Nanobody substitutions against the CRISPR-associated protein Cas6/Cmx6

The target, type I-MYXAN Cas6/Cmx6 from Cyanophyceae: MIASVGFSASQDVDLGLEPFVELCFPVRGKYLPADHGYALFCGWVNLDSEIRKQKTVSILTVPGFPDKQGKIILNEYSCLRVRVPIPLIPLAYKLAGKSIRLGIHEIQIGIPEIFTLKPASKLKSRIVVIKGHSEPQSFLVTAQRQLDDLGISAQISIPKDRQGEFCRKTIKVKRYTIVGFTTEVSGLSDDDSIKLQQWGIGGKRHMGCGYFLPCKGGKNV

The starting nanobody: EVQLLESGGGLVQPGGSLRLSCAASGFTGRDVLSSWVRQAPGKGPEWVSAIIASGGSIDYADSVKGRFTISRDNSKNTLYLQMNSLRAEDTAVYYCAKFVLGRDKITLYRGQGTLVTVSS

The predicted pose of the binder on its target:
Amino acid sequence: MIASVGFSASQDVDLGLEPFVELCFPVRGKYLPADHGYALFCGWVNLDSEIRKQKTVSILTVPGFPDKQGKIILNEYSCLRVRVPIPLIPLAYKLAGKSIRLGIHEIQIGIPEIFTLKPASKLKSRIVVIKGHSEPQSFLVTAQRQLDDLGISAQISIPKDRQGEFCRKTIKVKRYTIVGFTTEVSGLSDDDSIKLQQWGIGGKRHMGCGYFLPCKGGKNV
Amino acid sequence: EVQLLESGGGLVQPGGSLRLSCAASGFTGRDVLSSWVRQAPGKGPEWVSAIIASGGSIDYADSVKGRFTISRDNSKNTLYLQMNSLRAEDTAVYYCAKFVLGRDKITLYRGQGTLVTVSS
Repeated sequence: MIASVGFSASQDVDLGLEPFVELCFPVRGKYLPADHGYALFCGWVNLDSEIRKQKTVSILTVPGFPDKQGKIILNEYSCLRVRVPIPLIPLAYKLAGKSIRLGIHEIQIGIPEIFTLKPASKLKSRIVVIKGHSEPQSFLVTAQRQLDDLGISAQISIPKDRQGEFCRKTIKVKRYTIVGFTTEVSGLSDDDSIKLQQWGIGGKRHMGCGYFLPCKGGKNV
Repeated sequence: EVQLLESGGGLVQPGGSLRLSCAASGFTGRDVLSSWVRQAPGKGPEWVSAIIASGGSIDYADSVKGRFTISRDNSKNTLYLQMNSLRAEDTAVYYCAKFVLGRDKITLYRGQGTLVTVSS
């Protein structure tokens, strides 16, 4: 297969100079674990190990309806969203027509639609994880620093749940549970909103973390 | 109407050469990635080469590196694949495949393909 992945950092190509796009794959299947980001990434690695090297790729977890037994039920609106710089479109596009195994579960990947990213003044990620920063105040200080490193001028916050507590989330990676927070960023200029969607903040971007979406609708705007 | 028209396929002996062409017409968007994809009988599609419009970065599948060269001529709106040192396993239908940005959507266009047969 073409290693369009040959556009990696080893080629002296600054992928940050290329616009990012979002591929939206329809998926078919019955169930996934509610917490499936790690398994999804592993499934892609099994199909093509080059994804492991590609740090600029962000992978959103597949939405579905909770079954209250730790799984989600997939439907016609369930999709796999992936953000890549243009040179990496073939790496992601190669998923079309493939099946991905997530433990005992399997999903069939359709032909994606591909969109440019659209600006929005307010963005939200279901979970952002920052290593070593699992308390709200230290998390926000470090998340702000990461925005500053990207040159983004905006307001960052953790929304509170119904009980008034900061929205804390977890993912499981192998045998480890990793803590993060739902994170909102507002007051974004058009350029800054694109930067945040392209690069995200925090780690585990291959596993659904730091994937910022417009706050209204949760769709590509 | 967008059209991609491949040509240059044919029957060639092992060790021979062919040059494939893909003439593009009718699109108004920006070509962001152009590529060659082949499909051998009974096998799935394989991306053999790509060129990125911005910066001109080029990549090849390991199976064709050093033997195939992708290029383009923007004045003729044509993509090329020079295939040297051909082997029997290169026998396939070769498709031109382009990712083209319209307003906010990238569309993949693919031609009907040109057959390359490598046989003694």

The site includes a helical patch on the target (I89, P90, Y93, K94), strand residues V21 and E113 to F115, and loops carrying I2, F7, E18, I86, P87, T116 and K118. Numbering runs sequentially along each chain, without an antibody scheme.

All structures and outcomes here are computed predictions, and none comes from an experiment. Each design is built on, and compared with, the baseline: the best design so far, initially the starting nanobody.

Problem: How does I52H/S54R/S57T/L108P, spanning CDR2 and CDR3, compare with the baseline?

Solution: It ranks worse. The binder shifts, and H52 takes over the hydrogen bond that S54 makes to target E18, leaving R54 without a stable partner. T57 trades packing on target F7 for a glancing contact with P87, and P108 only grazes target Y93, where leucine packs. Lost packing may be the cost, but no substitution is isolated.

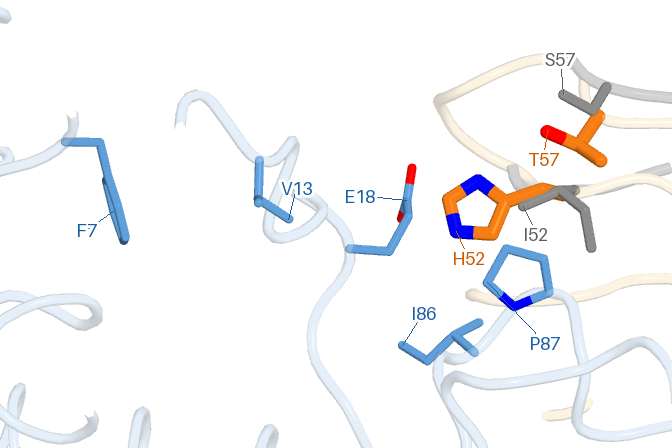
I52H/S57T, with old side chains in gray, new ones in orange, and target F7, V13, E18, I86 and P87 in blue. These views use one predicted model apiece and draw its polar contacts as dashes; the text goes by what most predictions agree on, which may be fewer bonds.

Problem: What does I52Y/S57T/I58K/L108P do in the same loops?

Solution: The predicted loss is large. Y52 and P108 still meet target P87 and Y93, respectively, but the binder moves. Position 57 switches from target F7 to V13, and K58 loses isoleucine's faint contact with F7. These changes do not readily explain the size of the drop.

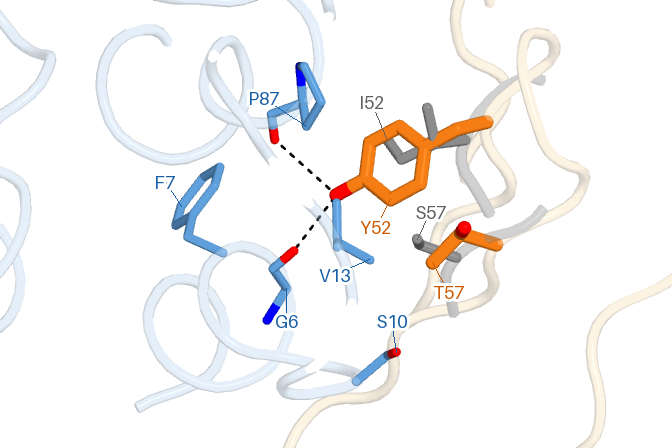
I52Y/S57T with target F7, V13 and P87.

Problem: How does I52V/S57L/I58V/F99M fare, again in CDR2 and CDR3?

Solution: The modelled interface deteriorates sharply. L57 and V58 keep their predecessors' contacts with target F7, but the shorter V52 scarcely reaches target P87. M99 retains target I89 and Y93 while losing I114. The binder also shifts, and its K105 loses a salt bridge to target E113. Any of these losses could contribute.

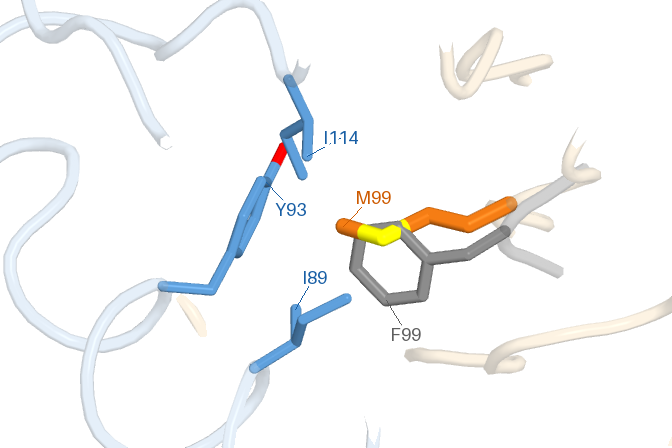
F99M with target I89, Y93 and I114.

Problem: What follows from L108D alone, in CDR3?

Solution: The modelled interaction gets weaker. Leucine packs against target Y93, whereas aspartate hydrogen-bonds to it in an altered pose. The bond probably fails to repay the lost hydrophobic contact and the cost of drawing a charge out of water.

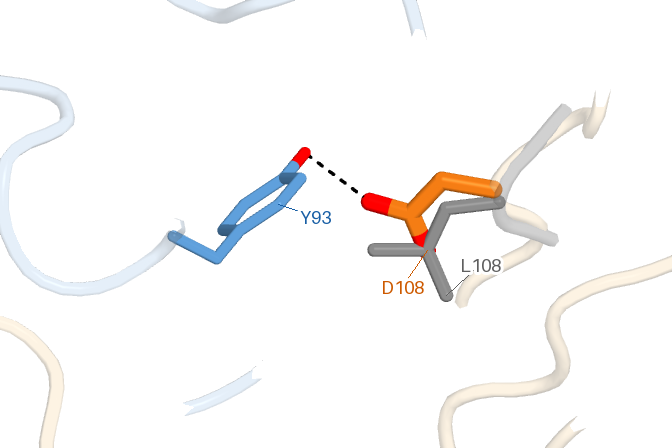
L108D beside target Y93.

Problem: What is the effect of L33V/I52V/D104E/I106L, spread over all three CDRs?

Solution: It ranks far worse. In the baseline, L33 and I52 rest on target P90 and P87, D104 pairs with target K118, and I106 contacts target V21 and I114. The variant cannot be placed reliably, so its contacts are unknown. Each substitution preserves chemical class, which suggests that shape and reach matter somewhere in this set.

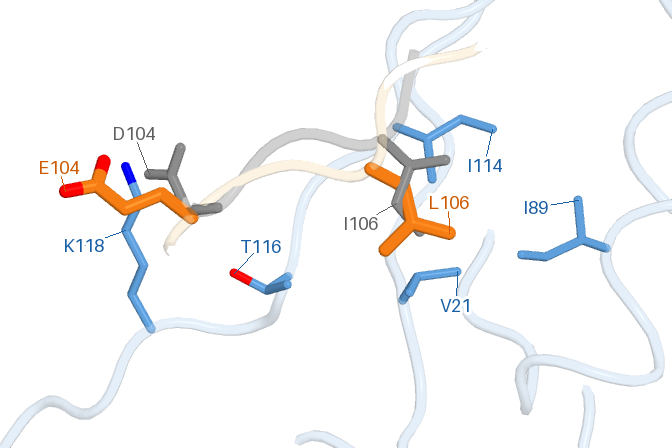
D104E/I106L with target V21, I114, T116 and K118.

Problem: What does F99M do by itself?

Solution: It is predicted to be severely damaging, and no dependable bound arrangement emerges. Phenylalanine links the target's helical I89 and Y93 with strand residue I114. Methionine is also hydrophobic, but its flexible chain probably cannot replace a broad, rigid ring.

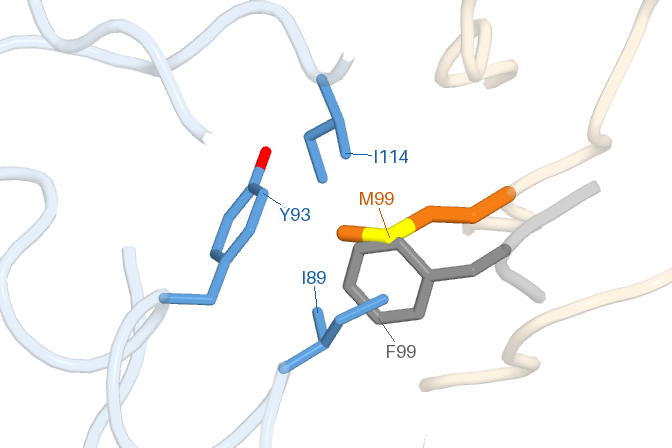
F99M amid target I89, Y93 and I114.

Problem: Where does the CDR3 substitution L108W rank?

Solution: Far below the baseline. Unlike leucine, tryptophan makes no lasting contact with the target. The binder repositions, bringing its W47 and A50 onto target F7 while its F99 leaves target Y93. The large ring may not fit where leucine does.

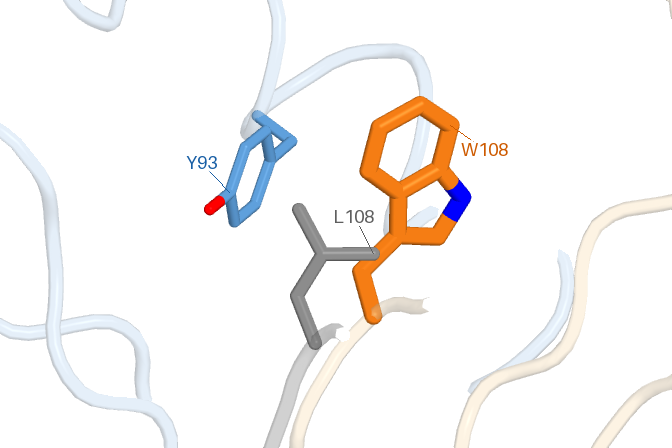
L108W beside target Y93.

Problem: How does V32Y/A50L/I58F/D59Q, in CDR1 and CDR2, perform?

Solution: It brings a predicted loss. Y32 adds target V21 to its I86 contact, L50 packs against target F7, and F58 forms a backbone hydrogen bond with target S10. The shifted binder also picks up target S8 and V13. Q59 meets F7 but gives up aspartate's contacts with target I2, S4 and the G6 backbone. New contacts alone evidently do not ensure a better ranking.

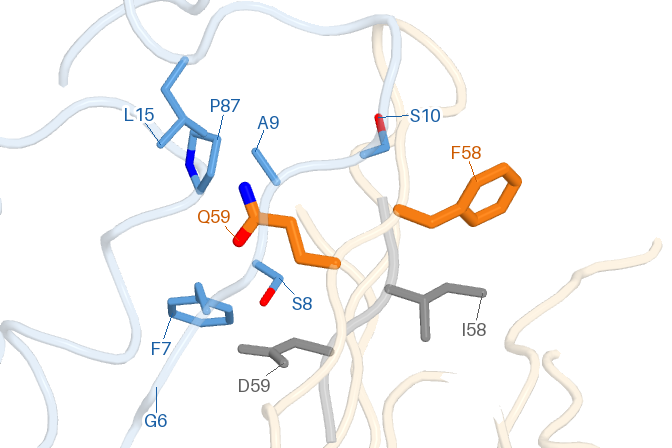
I58F/D59Q with target G6, F7, S8 and S10.

Problem: What happens with I106M in CDR3?

Solution: The modelled interaction gets much weaker. Methionine preserves the packing and backbone hydrogen bond with target I114, but exchanges target V21 for I89 as the pose changes. Isoleucine's branched shape favors an extended backbone and may fit better against the target's strands.

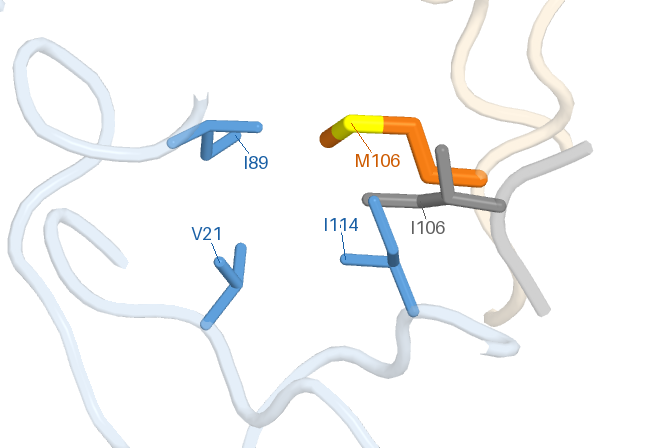
I106M with target V21, I89 and I114.

Problem: What happens with D104H in the same loop?

Solution: It ranks better and becomes the baseline. Histidine gives up the salt bridge to target K118 but still packs there. It keeps the backbone hydrogen bonds to target T116 and adds one from its side chain, which may outweigh the lost charge pair.

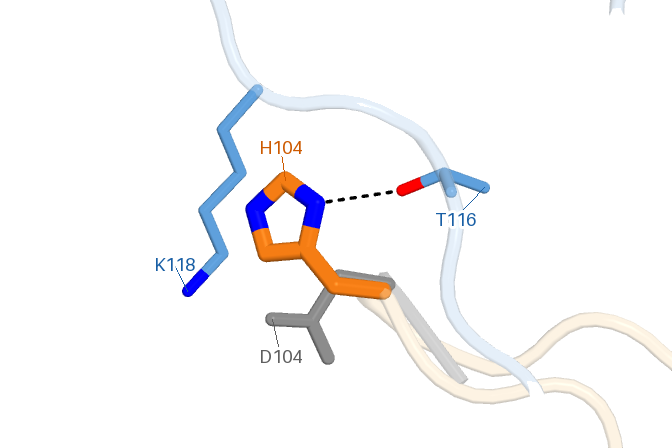
D104H with target T116 and K118.

Problem: How does I58M in CDR2 compare with this baseline?

Solution: It is predicted to be tolerated, ranking about the same, and is not carried forward. Neither side chain steadily engages the target, which may explain the indifference. The binder shifts and its L33 leaves target I86 and P87, at no apparent cost.

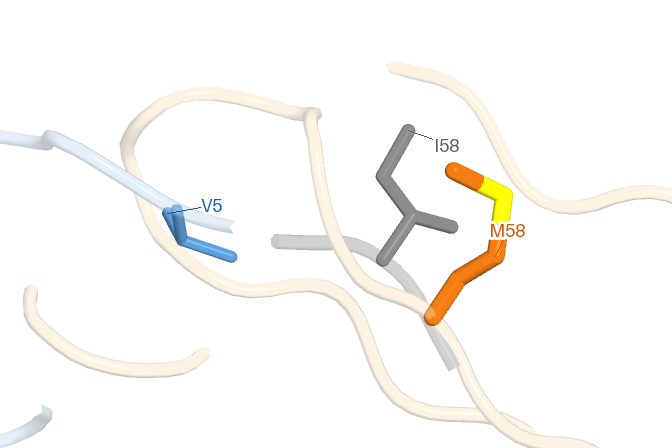
I58M with target V5.

Problem: What is the effect of L33H in CDR1?

Solution: A large predicted loss follows. Leucine lies against target I86 and P87 in the current baseline, while the histidine variant has no trustworthy placement. A polar ring is plausibly a poor match for this nonpolar surface.

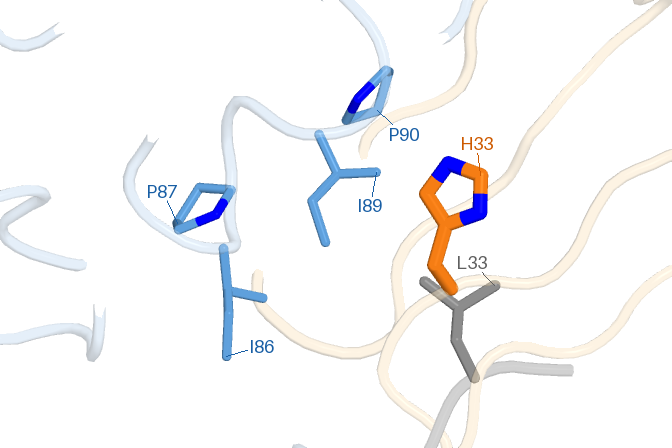
L33H with target I86, P87, I89 and P90.

Problem: How does L108R fare in CDR3?

Solution: The modelled interface deteriorates greatly. Arginine packs against target Y93, as leucine does, and adds a hydrogen bond, so the contacts alone do not explain the result. The pose changes, perhaps because a long, charged side chain is hard to accommodate.

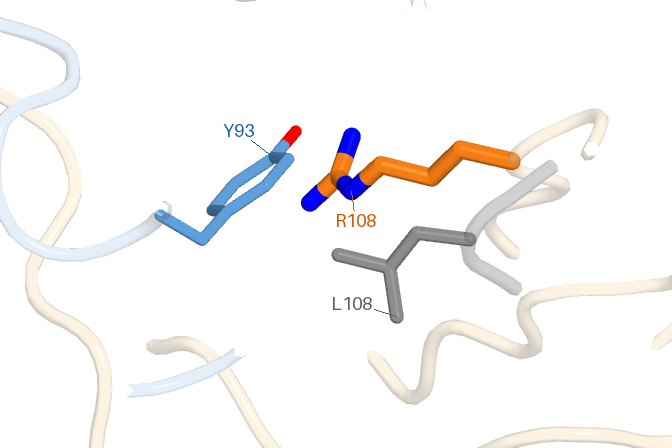
L108R beside target Y93.

Problem: What does S57Y do in CDR2?

Solution: It is predicted to be advantageous and joins D104H in the baseline. Serine has no stable partner in the preceding baseline, whereas tyrosine reaches target L15 and P87. The larger ring probably covers surface that serine leaves open. Meanwhile the binder shifts, and its L33 parts from target I86 and P87.

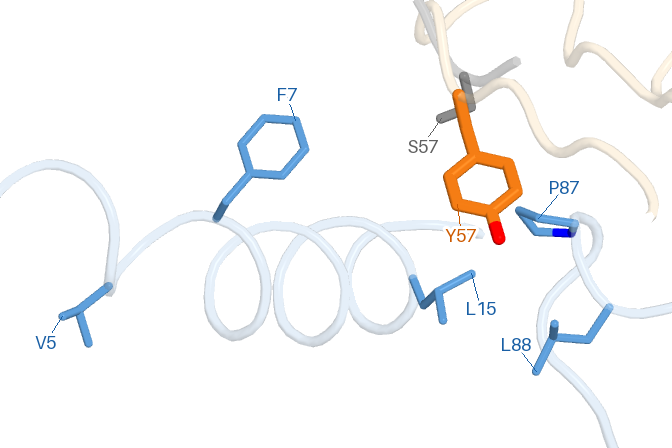
S57Y with target F7, L15 and P87.

Problem: How does S34M/G56V/D59S/H104D rank, with changes in all three CDRs?

Solution: The modelled interface improves, and this design becomes the baseline. Positions 34 and 56 lack steady target contacts before and after. S59 meets target F7, whereas D59 is unengaged in the preceding baseline. Restoring D104 exchanges histidine's contact with target F115 for packing and a salt bridge with K118, keeping the backbone bonds to T116. In the adjusted pose, binder L33 regains target P87 and framework W47 gains target Y93. No single substitution can take the credit, especially since histidine ranks above aspartate when tested alone.

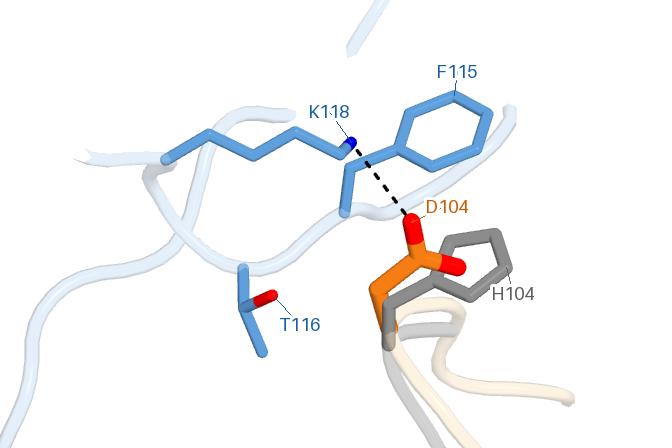
H104D with target F115, T116 and K118.

The best design overall carries S34M/G56V/S57Y/D59S relative to the start. It ranks far better than the start, and its interface is predicted with confidence.

Its sequence: EVQLLESGGGLVQPGGSLRLSCAASGFTGRDVLMSWVRQAPGKGPEWVSAIIASGVYISYADSVKGRFTISRDNSKNTLYLQMNSLRAEDTAVYYCAKFVLGRDKITLYRGQGTLVTVSS

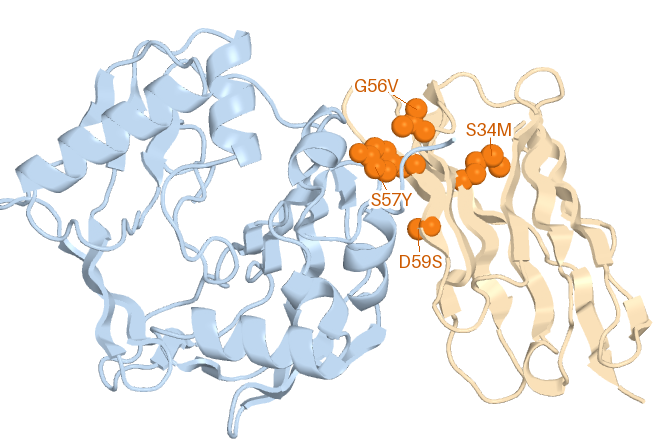
The final complex, with the target in pale blue, the binder in pale orange and the S34M/G56V/S57Y/D59S side chains as orange spheres.

Against this target, the predictions favor closely fitted hydrophobic side chains in CDR3: aromatic F99 against target I89, Y93 and I114, branched I106 against target V21 and I114, and L108 against target Y93. Backbone hydrogen bonds from binder 104 and 106 align this loop with target T116 and I114, while K105 pairs with target E113. Position 104 can use either aspartate or histidine.

Elsewhere, they favor keeping nonpolar V32, L33, W47 and I52 over the target stretch from I86 to K94. Tyrosine suits position 57, where it finally packs against target D14, L15, E18 and P87 and hydrogen-bonds to the D14 and L15 backbones. A small serine at 59 sits against target F7, though it is supported only as part of a group.

The predictions argue against methionine at 99 or 106, histidine at 33, and charged or very bulky residues at 108. At these positions, shape and nonpolar fit appear to matter more than extra size or an extra hydrogen bond.